A minibinder against bacterial ribosome-recycling factor

A phenylalanine, set among leucines on one helix of bacterial ribosome-recycling factor, marks the site targeted here. Around this hydrophobic patch lie loops and polar side chains, including lysines and an aspartate. All the structures and outcomes that follow were computed, and none was measured in an experiment.

Target sequence: MEDLKEVRDRMEKAMAALTGDLTSFRTGRATPSLVENIIVPAYGGTQRLKVVELGTINVNDPHTVTIAPWDPSVIGEIRKGILEANIGLTPVIDNELIRIAVPELTTEQRQQFVKLLGSKLESSRVSIRQIRQDHMHEIKKAFDNKELSEEERDRAEADLQKLTDEMIKKIDELGDKKETELMTI

Starting binder, 68 residues: SEEERAELQELLERLIKADTPEETEAVAAEFQERFGSGDATARAMSEAGFELYEIQAVRFAMESLDRQ

Predicted complex (target, then binder):
């Protein structure tokens, strides 16, 4: 029973890694998320703040992000911070605003991203199945060593399969959501 | 440099053509070996003039390696 809690923890860590990877993966559509969490060394480097903390982020159309700094004196530092994030954005200062053009993805490019997404999802599924396999081995050892009854073994195996199915379903749902996002823009 | 751009372009083309998770991971490992972390690789690609979507694709492929 303590092993199943440990198995859930391992599987949830794998899920958190996948979720983090998918969240950091940005589409070709202009959204505040492209820049909002970029850390900027502001005020001569005395404060490290997110772009969202330094100004208003607006998306007036699907191809442009603008940032209106609360404090105009840091506009150059914001631009520099976005450039140094090395994400392929070219911010331009225009009349006290920062403008960032976001190139539109072609259908072919969207399909390429969907293919990469599929590979990431399958790698995650393999990780979940490997964790299940490792724990199935431990259940068998405990049963063979008389540490589990036949009923305890059967329950442990059933609980492990249910947990595995839950995790695979979550992976599928994350993938469907992300694929829909990639193809809708 | 032109040599670095050519190496990055070759690896990118292999990444795009990869059909299995194993092929994708192998190409990501080559990026890491030659250019370092995902951040270092992204910087090299940005300096070499690669487009946003190309850099994003490589960073996505490399994310699991960066955690190691």
């Amino acid at each position: 029973m303590e092993d199943l809690k440990e198995v859930r923890d391992r599987m949830e860590k794998a899920m958190a890694a996948l979720t983090g990877d998918l969240t950091s993966f940005r589409t070709g559509r202009a959204t505040p998320s492209l820049v909002e969490n970029i850390i900027v060394p502001a005020y001569g480097g005395t404060q490290r703040l997110k772009v969202v903390e330094l100004g208003t982020i607006n998306v007036n159309d699907p191809h442009t992000v603008t940032i209106a700094p609360w404090d105009p004196s840091v506009i150059g530092e914001i631009r520099k911070g976005i450039l140094e994030a090395n994400i392929g954005l070219t911010p331009v200062i225009d009349n006290e605003l920062i403008r960032i053009a976001v190139p539109e993805l072609t259908t072919e490019q969207r399909q390429q991203f969907v293919k990469l997404l599929g590979s990431k999802l399958e790698s995650s599924r393999v990780s979940i199945r490997q964790i299940r396999q490792d724990h199935m081995h431990e259940i068998k050892k405990a049963f063979d060593n008389k540490e589990l009854s036949e009923e305890e073994r059967d329950r442990a195996e059933a609980d492990l399969q249910k947990l595995t199915d839950e995790m695979i379903k979550k992976i599928d749902e994350l993938g469907d959501k992300k694929e829909t996002e990639l193809m809708t823009i | 440099s032109e040599e670095e751009r050519a190496e990055l372009q070759e690896l990118l083309e292999r990444l795009i053509k990869a059909d299995t998770p194993e092929e994708t991971e192998a190409v990501a490992a080559e990026f890491q070996e030659r250019f370092g972390s995902g951040d270092a690789t992204a910087r090299a690609m940005s300096e070499a003039g690669f487009e946003l979507y190309e850099i994003q694709a490589v960073r996505f492929a490399m994310e699991s390696l960066d955690r190691q």

The binder had four helices. Its fourth lay across the target's Phe113 and neighbouring residues, while the first two helices and their connecting loop met the target's Gln112 to Ser123. Each candidate was made from the working design, the best so far, and compared with it.

The first candidate changed lysine 17 to methionine, alanine 42 to leucine and phenylalanine 60 to tyrosine. Lys17 and Ala42 only grazed the target's Lys115 and Asn86, whereas Phe60 sat among its Asp21, Leu22, Phe25, Leu116, Leu117 and Lys120. Predicted affinity fell sharply, and the candidate was dropped. It could not be placed on the target with confidence. A hydroxyl forced into that largely hydrophobic pocket is a plausible cause, but the substitutions were not tested separately.

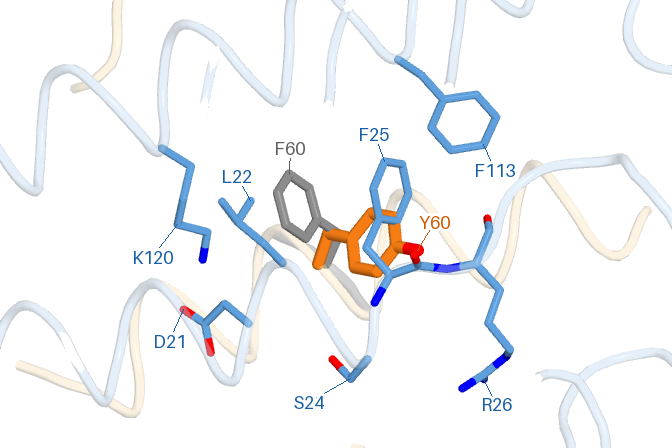
Phenylalanine 60 to tyrosine, laid onto the earlier design's pose near the target's Leu22, Phe25 and Phe113, with the old side chain gray, the new one orange and target residues blue. In every panel, a dashed line is a polar contact in that particular model; some don't hold up in repeat predictions, and the text doesn't count them.

Next came glutamate 63 to tyrosine, in the fourth helix. Glu63 hydrogen-bonded to the target's Ser24 but lay against the like charge of Asp21. The modelled interaction was essentially unchanged, so the starting design stayed. The ring packed on Asp21, Ser24 and Phe25, and the hydroxyl reached the Ser24 backbone. Removing the repulsion evidently did not suffice.

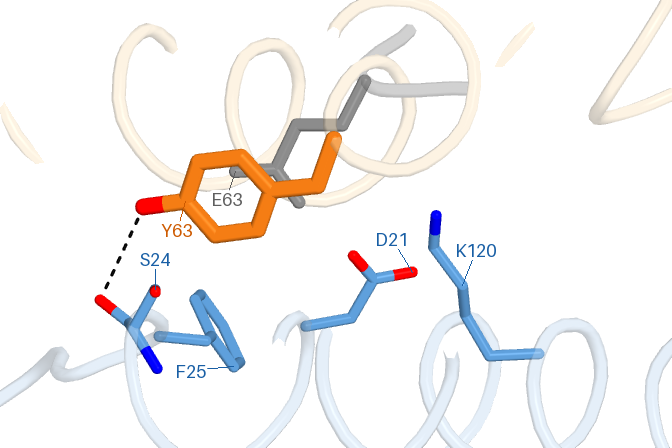
Glutamate 63 to tyrosine, beside the target's Asp21, Ser24 and Phe25.

Glutamate 63 to glutamine was then combined with glutamate 25 to aspartate and glutamine 32 to arginine, both in the second helix. Glu25 had hydrogen-bonded to the target's Ser123, and Gln32 had no lasting contact. Predicted affinity rose, and this became the working design. Gln63 hydrogen-bonded to the target's Ser24, Lys120 and Asp21 backbone, while Asp25 only brushed Ser123 and Arg32 stayed clear. A neutral amide suits that polar patch, though the gain cannot be assigned to any one substitution.

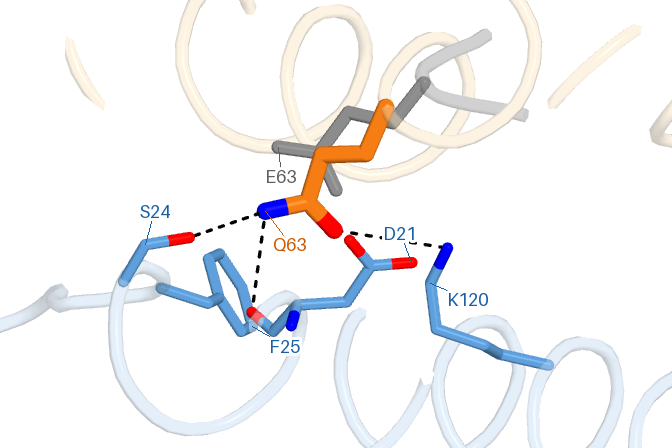
Glutamate 63 to glutamine, with the target's Asp21, Ser24 and Lys120.

Also in the second helix, threonine 24 to valine replaced a hydrogen-bond partner of the target's Ser119. The modelled interaction got stronger, and the valine was kept. It touched Leu116 and Ser119 only lightly. A nonpolar group may suit the edge of the leucine patch, but such faint contacts explain little.

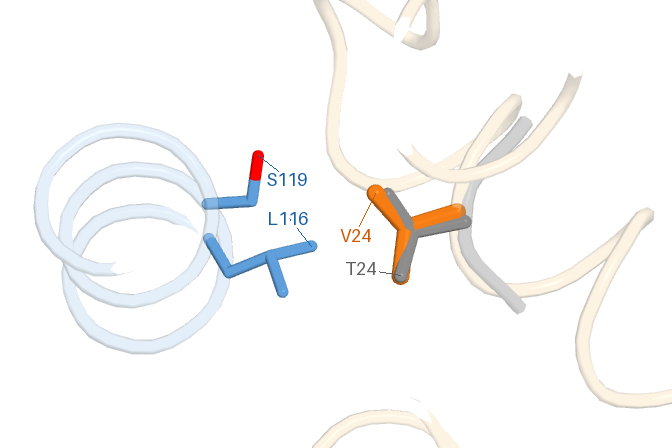
Threonine 24 to valine, near the target's Leu116 and Ser119.

Glutamate 47 to glutamine was paired with arginine 67 to alanine. Glu47 had no regular partner on the target, while Arg67, near the binder's C terminus, packed on the target's Ala17 and formed a salt bridge with Asp21. The result was a poorer predicted binder and was set aside. Neither new residue held a contact, and the binder's Gln63 lost its bonds to Lys120 and the Asp21 backbone. Losing the arginine was the likelier cause.

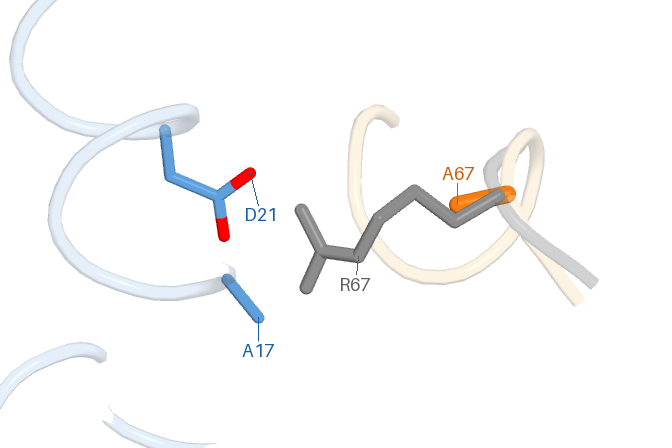
Arginine 67 to alanine, opposite the target's Ala17 and Asp21.

Arginine 67 to lysine, on its own, put a different positive group at that same salt bridge. Predicted affinity fell, and arginine stayed. Lys67 still paired with the target's Asp21 and hydrogen-bonded to the Ala17 backbone, but the binder's Gln63 again let go of Lys120. Charge alone seemed insufficient; arginine's broad guanidinium group may fit this corner better.

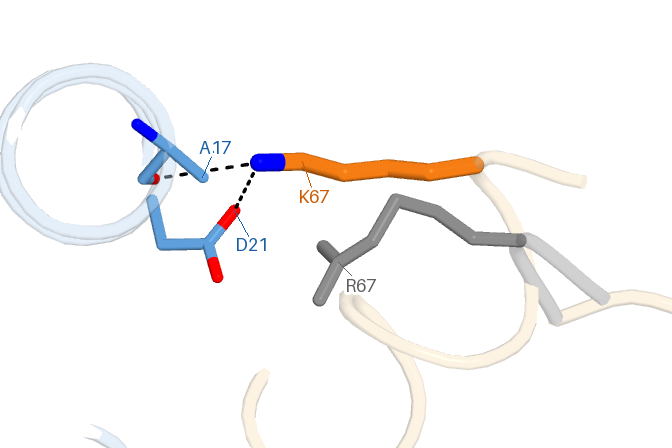
Arginine 67 to lysine, with the target's Ala17 and Asp21.

Glutamine 56 to methionine altered a fourth-helix residue that packed on the target's Phe113 and, in the starting design, had hydrogen-bonded to the Arg26 backbone. This substitution was expected to hurt and was not kept. Met56 merely skimmed Phe25, Arg26 and Phe113, so it apparently gave up a polar group without gaining a snug fit.

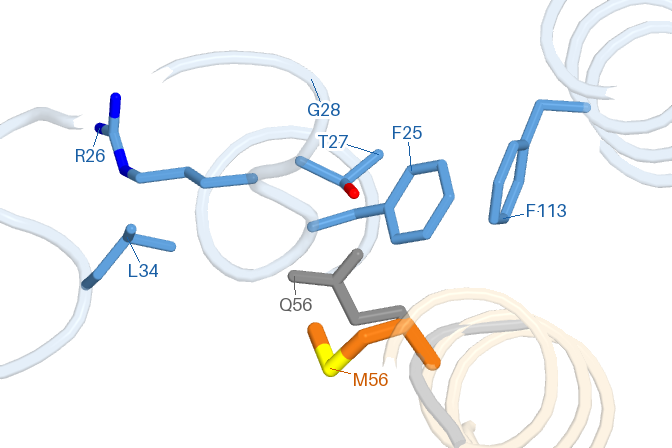
Glutamine 56 to methionine, near the target's Phe25, Arg26 and Phe113.

One position along, alanine 57 to phenylalanine enlarged a side chain that had touched only the target's Phe113. Predicted affinity rose, and the substitution joined the working design. The ring packed on Gln112, Phe113 and Leu116, and the binder's Val24 and Ala61 also settled against Leu116, though Leu15 left it. The phenylalanine probably covered hydrophobic surface beyond the reach of a methyl group.

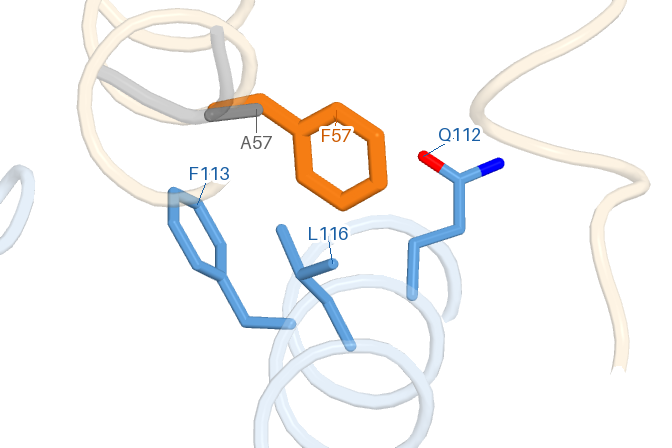
Alanine 57 to phenylalanine, against the target's Gln112, Phe113 and Leu116.

Leucine 52 to phenylalanine came with glutamine 63 to tyrosine. Leu52 rested on the target's loop at Gly88 and Leu89, and Gln63 bonded to Asp21 and Ser24. The modelled interaction held about level, and neither was adopted. Phe52 additionally reached the target's Pro103, while Tyr63 packed on Gly20, Asp21 and Ser24 without the glutamine's hydrogen bonds. Added packing may have offset lost polar contacts.

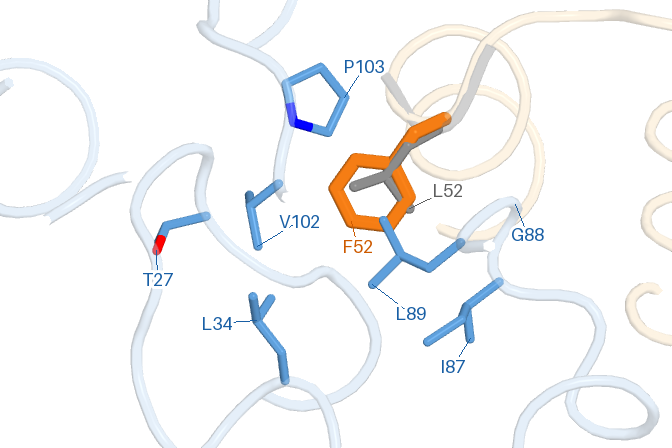
Leucine 52 to phenylalanine, by the target's Gly88, Leu89 and Pro103.

Another candidate combined threonine 20 to valine, tyrosine 53 to glutamine and arginine 59 to lysine. Thr20, in a loop, grazed the target's Ser119; Tyr53 packed on Leu105 and Gln109; and Arg59 bonded to the Asn86 backbone. Predicted affinity hardly moved, and the working design stood. Val20 remained peripheral and Lys59 lost contact, but Gln53 kept Leu105 and bonded to the Pro103 backbone. A polar group could apparently stand in for the ring there.

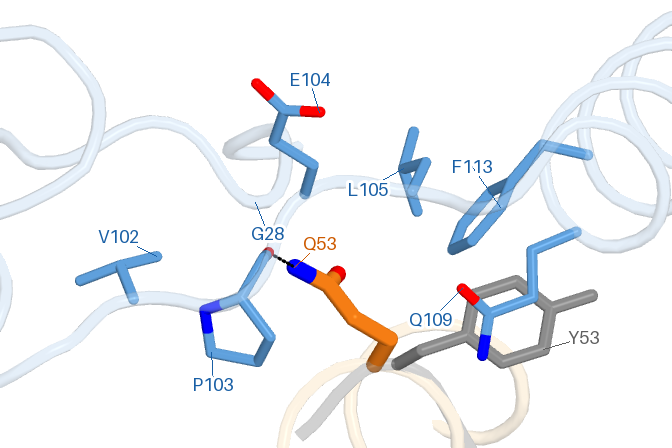
Tyrosine 53 to glutamine, near the target's Pro103, Leu105 and Gln109.

Glycine 38 to alanine, in the third helix and clear of the target, accompanied leucine 52 to methionine at the target's Gly88 and Leu89. This was a better predicted binder, and both were carried forward. Met52 kept the loop contacts and added the target's Thr27, while the binder's Tyr53 and Gln56 gained packing on Phe25. Ala38 made no contact. Flexible methionine may fit between the loops, and alanine may steady its helix, but their shares were not separated.

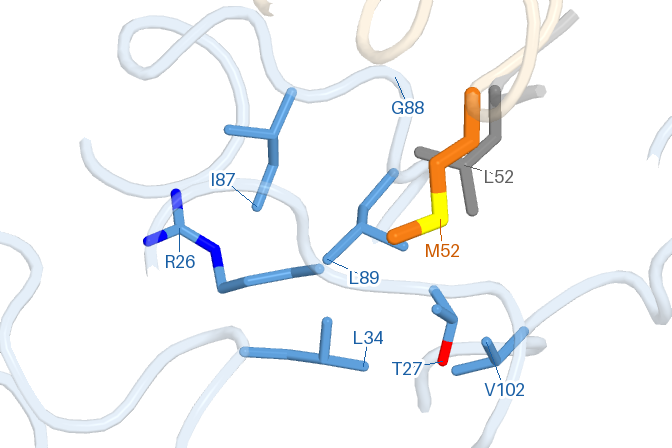
Leucine 52 to methionine, among the target's Thr27, Gly88 and Leu89.

In the first helix, isoleucine 16 to threonine changed a residue that packed on the target's Gln112 and bonded to Lys115 through its own backbone. The modelled interaction stayed much the same, and isoleucine remained. Thr16 preserved both contacts, as one might expect when the hydrogen bond needs no particular side chain.

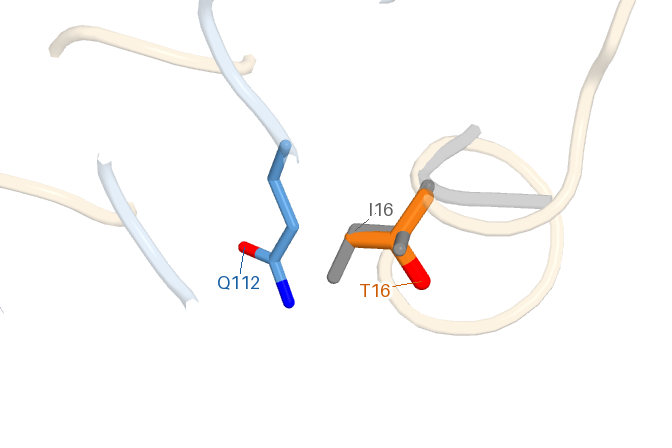
Isoleucine 16 to threonine, beside the target's Gln112.

Glutamine 63 to asparagine shortened the side chain lying on the target's Asp21 and bonding to Ser24. Predicted affinity was about equal, so glutamine stayed. Asn63 scarcely reached either residue, while the binder's Ser64 picked up a hydrogen bond to the target's Lys120. Together with the tyrosine results, this suggested a tolerant position.

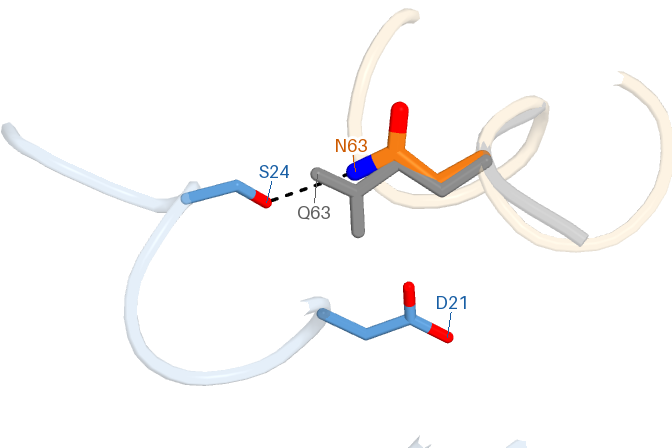
Glutamine 63 to asparagine, with the target's Asp21 and Ser24.

Proline 21 to glutamine fell at the start of the second helix, where the proline packed on the target's Ser119 and Glu122. It made no appreciable difference to predicted binding and was not retained. Gln21 packed on Ser119 and Ser123 and bonded to the Lys120 backbone, but the binder's Phe60 lost its backbone bond to that lysine. The gains and losses may have cancelled.

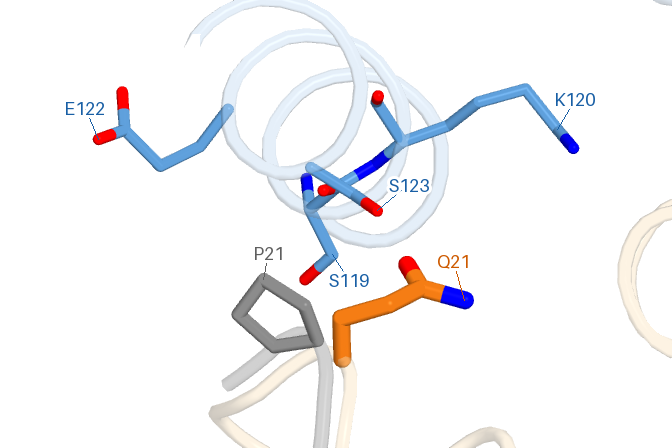
Proline 21 to glutamine, near the target's Ser119, Lys120, Glu122 and Ser123.

Phenylalanine 57 to alanine removed the ring lying on the target's Gln112, Phe113 and Leu116. The modelled interaction got weaker, and phenylalanine was retained. Ala57 reached only Phe113, and the binder's Tyr53 shifted from the target's Phe25 onto Phe113. This mirrored the earlier gain and supported the value of covering that surface.

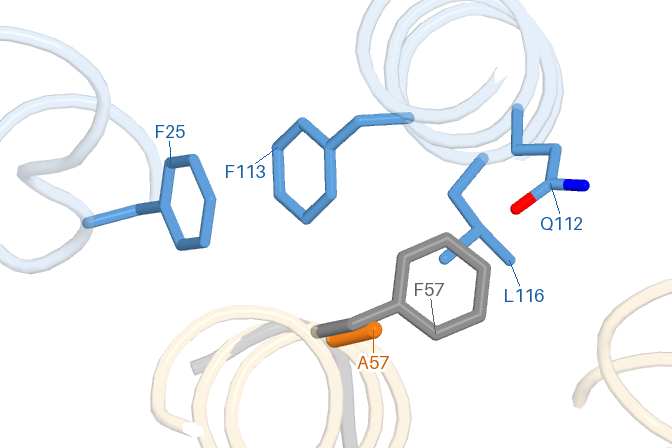
Phenylalanine 57 to alanine, with the target's Gln112, Phe113 and Leu116.

Serine 46 to alanine, phenylalanine 57 to leucine and methionine 62 to phenylalanine were tried together. Ser46 packed on the target's Asn86, Phe57 covered the same patch as before, and Met62 had no persistent contact. Predicted affinity fell steeply, and all were discarded. Ala46 nearly lost Asn86, Leu57 kept Phe113 and Leu116 but not Gln112, and Phe62 found no partner. The binder's Tyr53 and Gln56 also left the target's Phe25. Since even alanine at 57 had cost less, the other substitutions probably contributed.

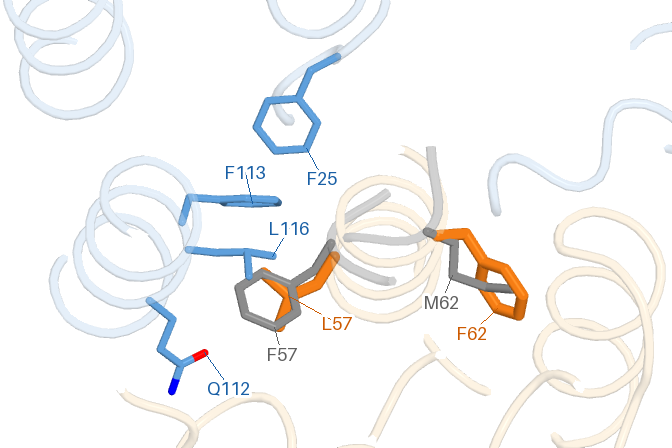
Phenylalanine 57 to leucine and methionine 62 to phenylalanine, with the target's Phe25, Gln112, Phe113 and Leu116.

Isoleucine 16 to lysine was paired with alanine 61 to glutamate. Ile16 met the target's Gln112 and Lys115, and Ala61 packed on Leu116. The candidate was a much poorer predicted binder and was rejected. Both new residues kept those contacts, though the binder's Tyr53 lost its bonds to the target's Gln109 and Gln112. A carboxylate pressed against leucine is a likely penalty, but a lysine near the target's Lys115 could also have been costly.

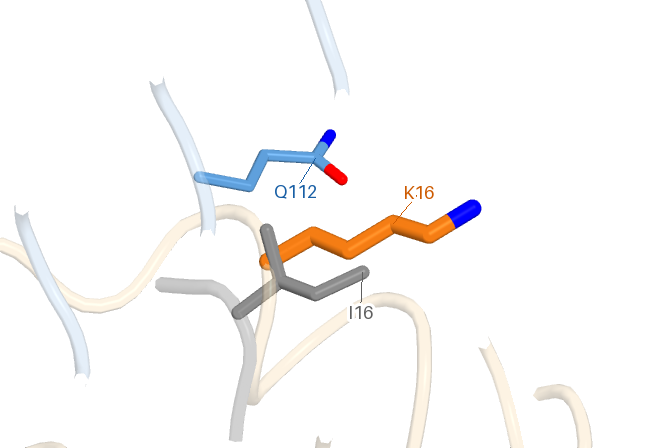
Isoleucine 16 to lysine, next to the target's Gln112.

Tyrosine 53 to asparagine replaced a ring that by then packed on the target's Phe25, Leu105 and Gln109 and bonded to Gln109 and Gln112. Predicted affinity was roughly unchanged, and tyrosine stayed. Asn53 kept Leu105 and hydrogen-bonded to Thr27 and the backbones of Gly28, Pro103 and Glu104. As with glutamine, bonds to the target's loops seemed to compensate for the ring.

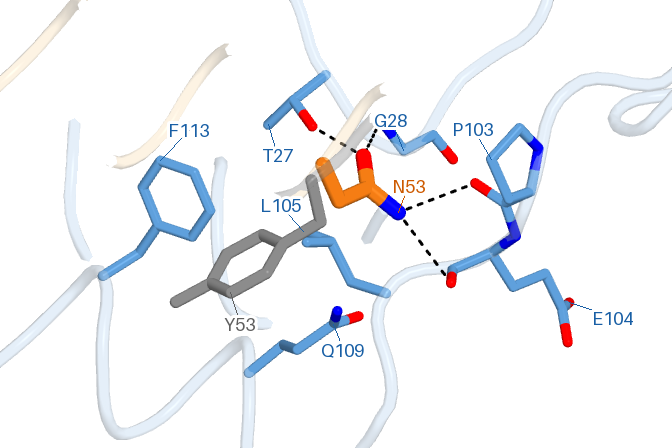
Tyrosine 53 to asparagine, among the target's Thr27, Gly28, Pro103, Glu104 and Leu105.

The best design overall was therefore the working design, carrying Val24, Asp25, Arg32, Ala38, Met52, Phe57 and Gln63. It was a far better predicted binder than the start, with a confidently modelled interface.

Final sequence: SEEERAELQELLERLIKADTPEEVDAVAAEFRERFGSADATARAMSEAGFEMYEIQFVRFAMQSLDRQ

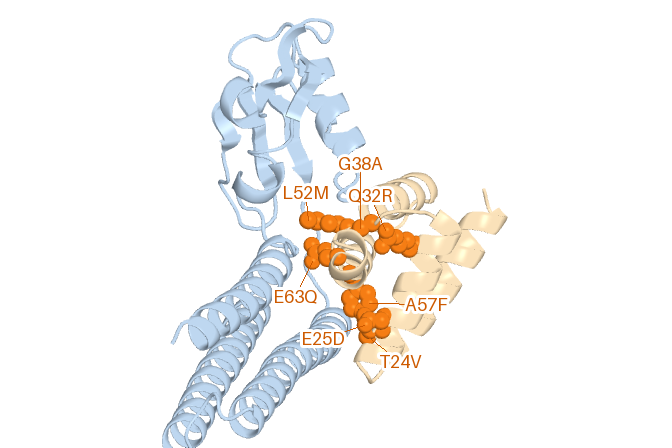
The whole final complex, with the target pale blue, the binder pale orange and side chains that differ from the start as orange spheres.

For this target, the predictions favored a hydrophobic core on the binder's fourth helix, with Phe60 in the pocket around the target's Leu22, Phe25 and Leu117, and Phe57 covering its Phe113 and Leu116. Small nonpolar residues, Val24 and Ala61, bordered that leucine. At the edges, they favored arginine at 67 opposite the target's Asp21, glutamine over methionine at 56 and, less certainly, methionine at 52 against the target's loops. Binder positions 21, 53 and 63 accepted quite different side chains, and 16 accepted threonine.

The predictions argued against shrinking Phe57 or replacing Arg67, even with lysine. Tyrosine at 60, glutamate at 61 and lysine at 16 also deserve caution, although each appeared only alongside other substitutions.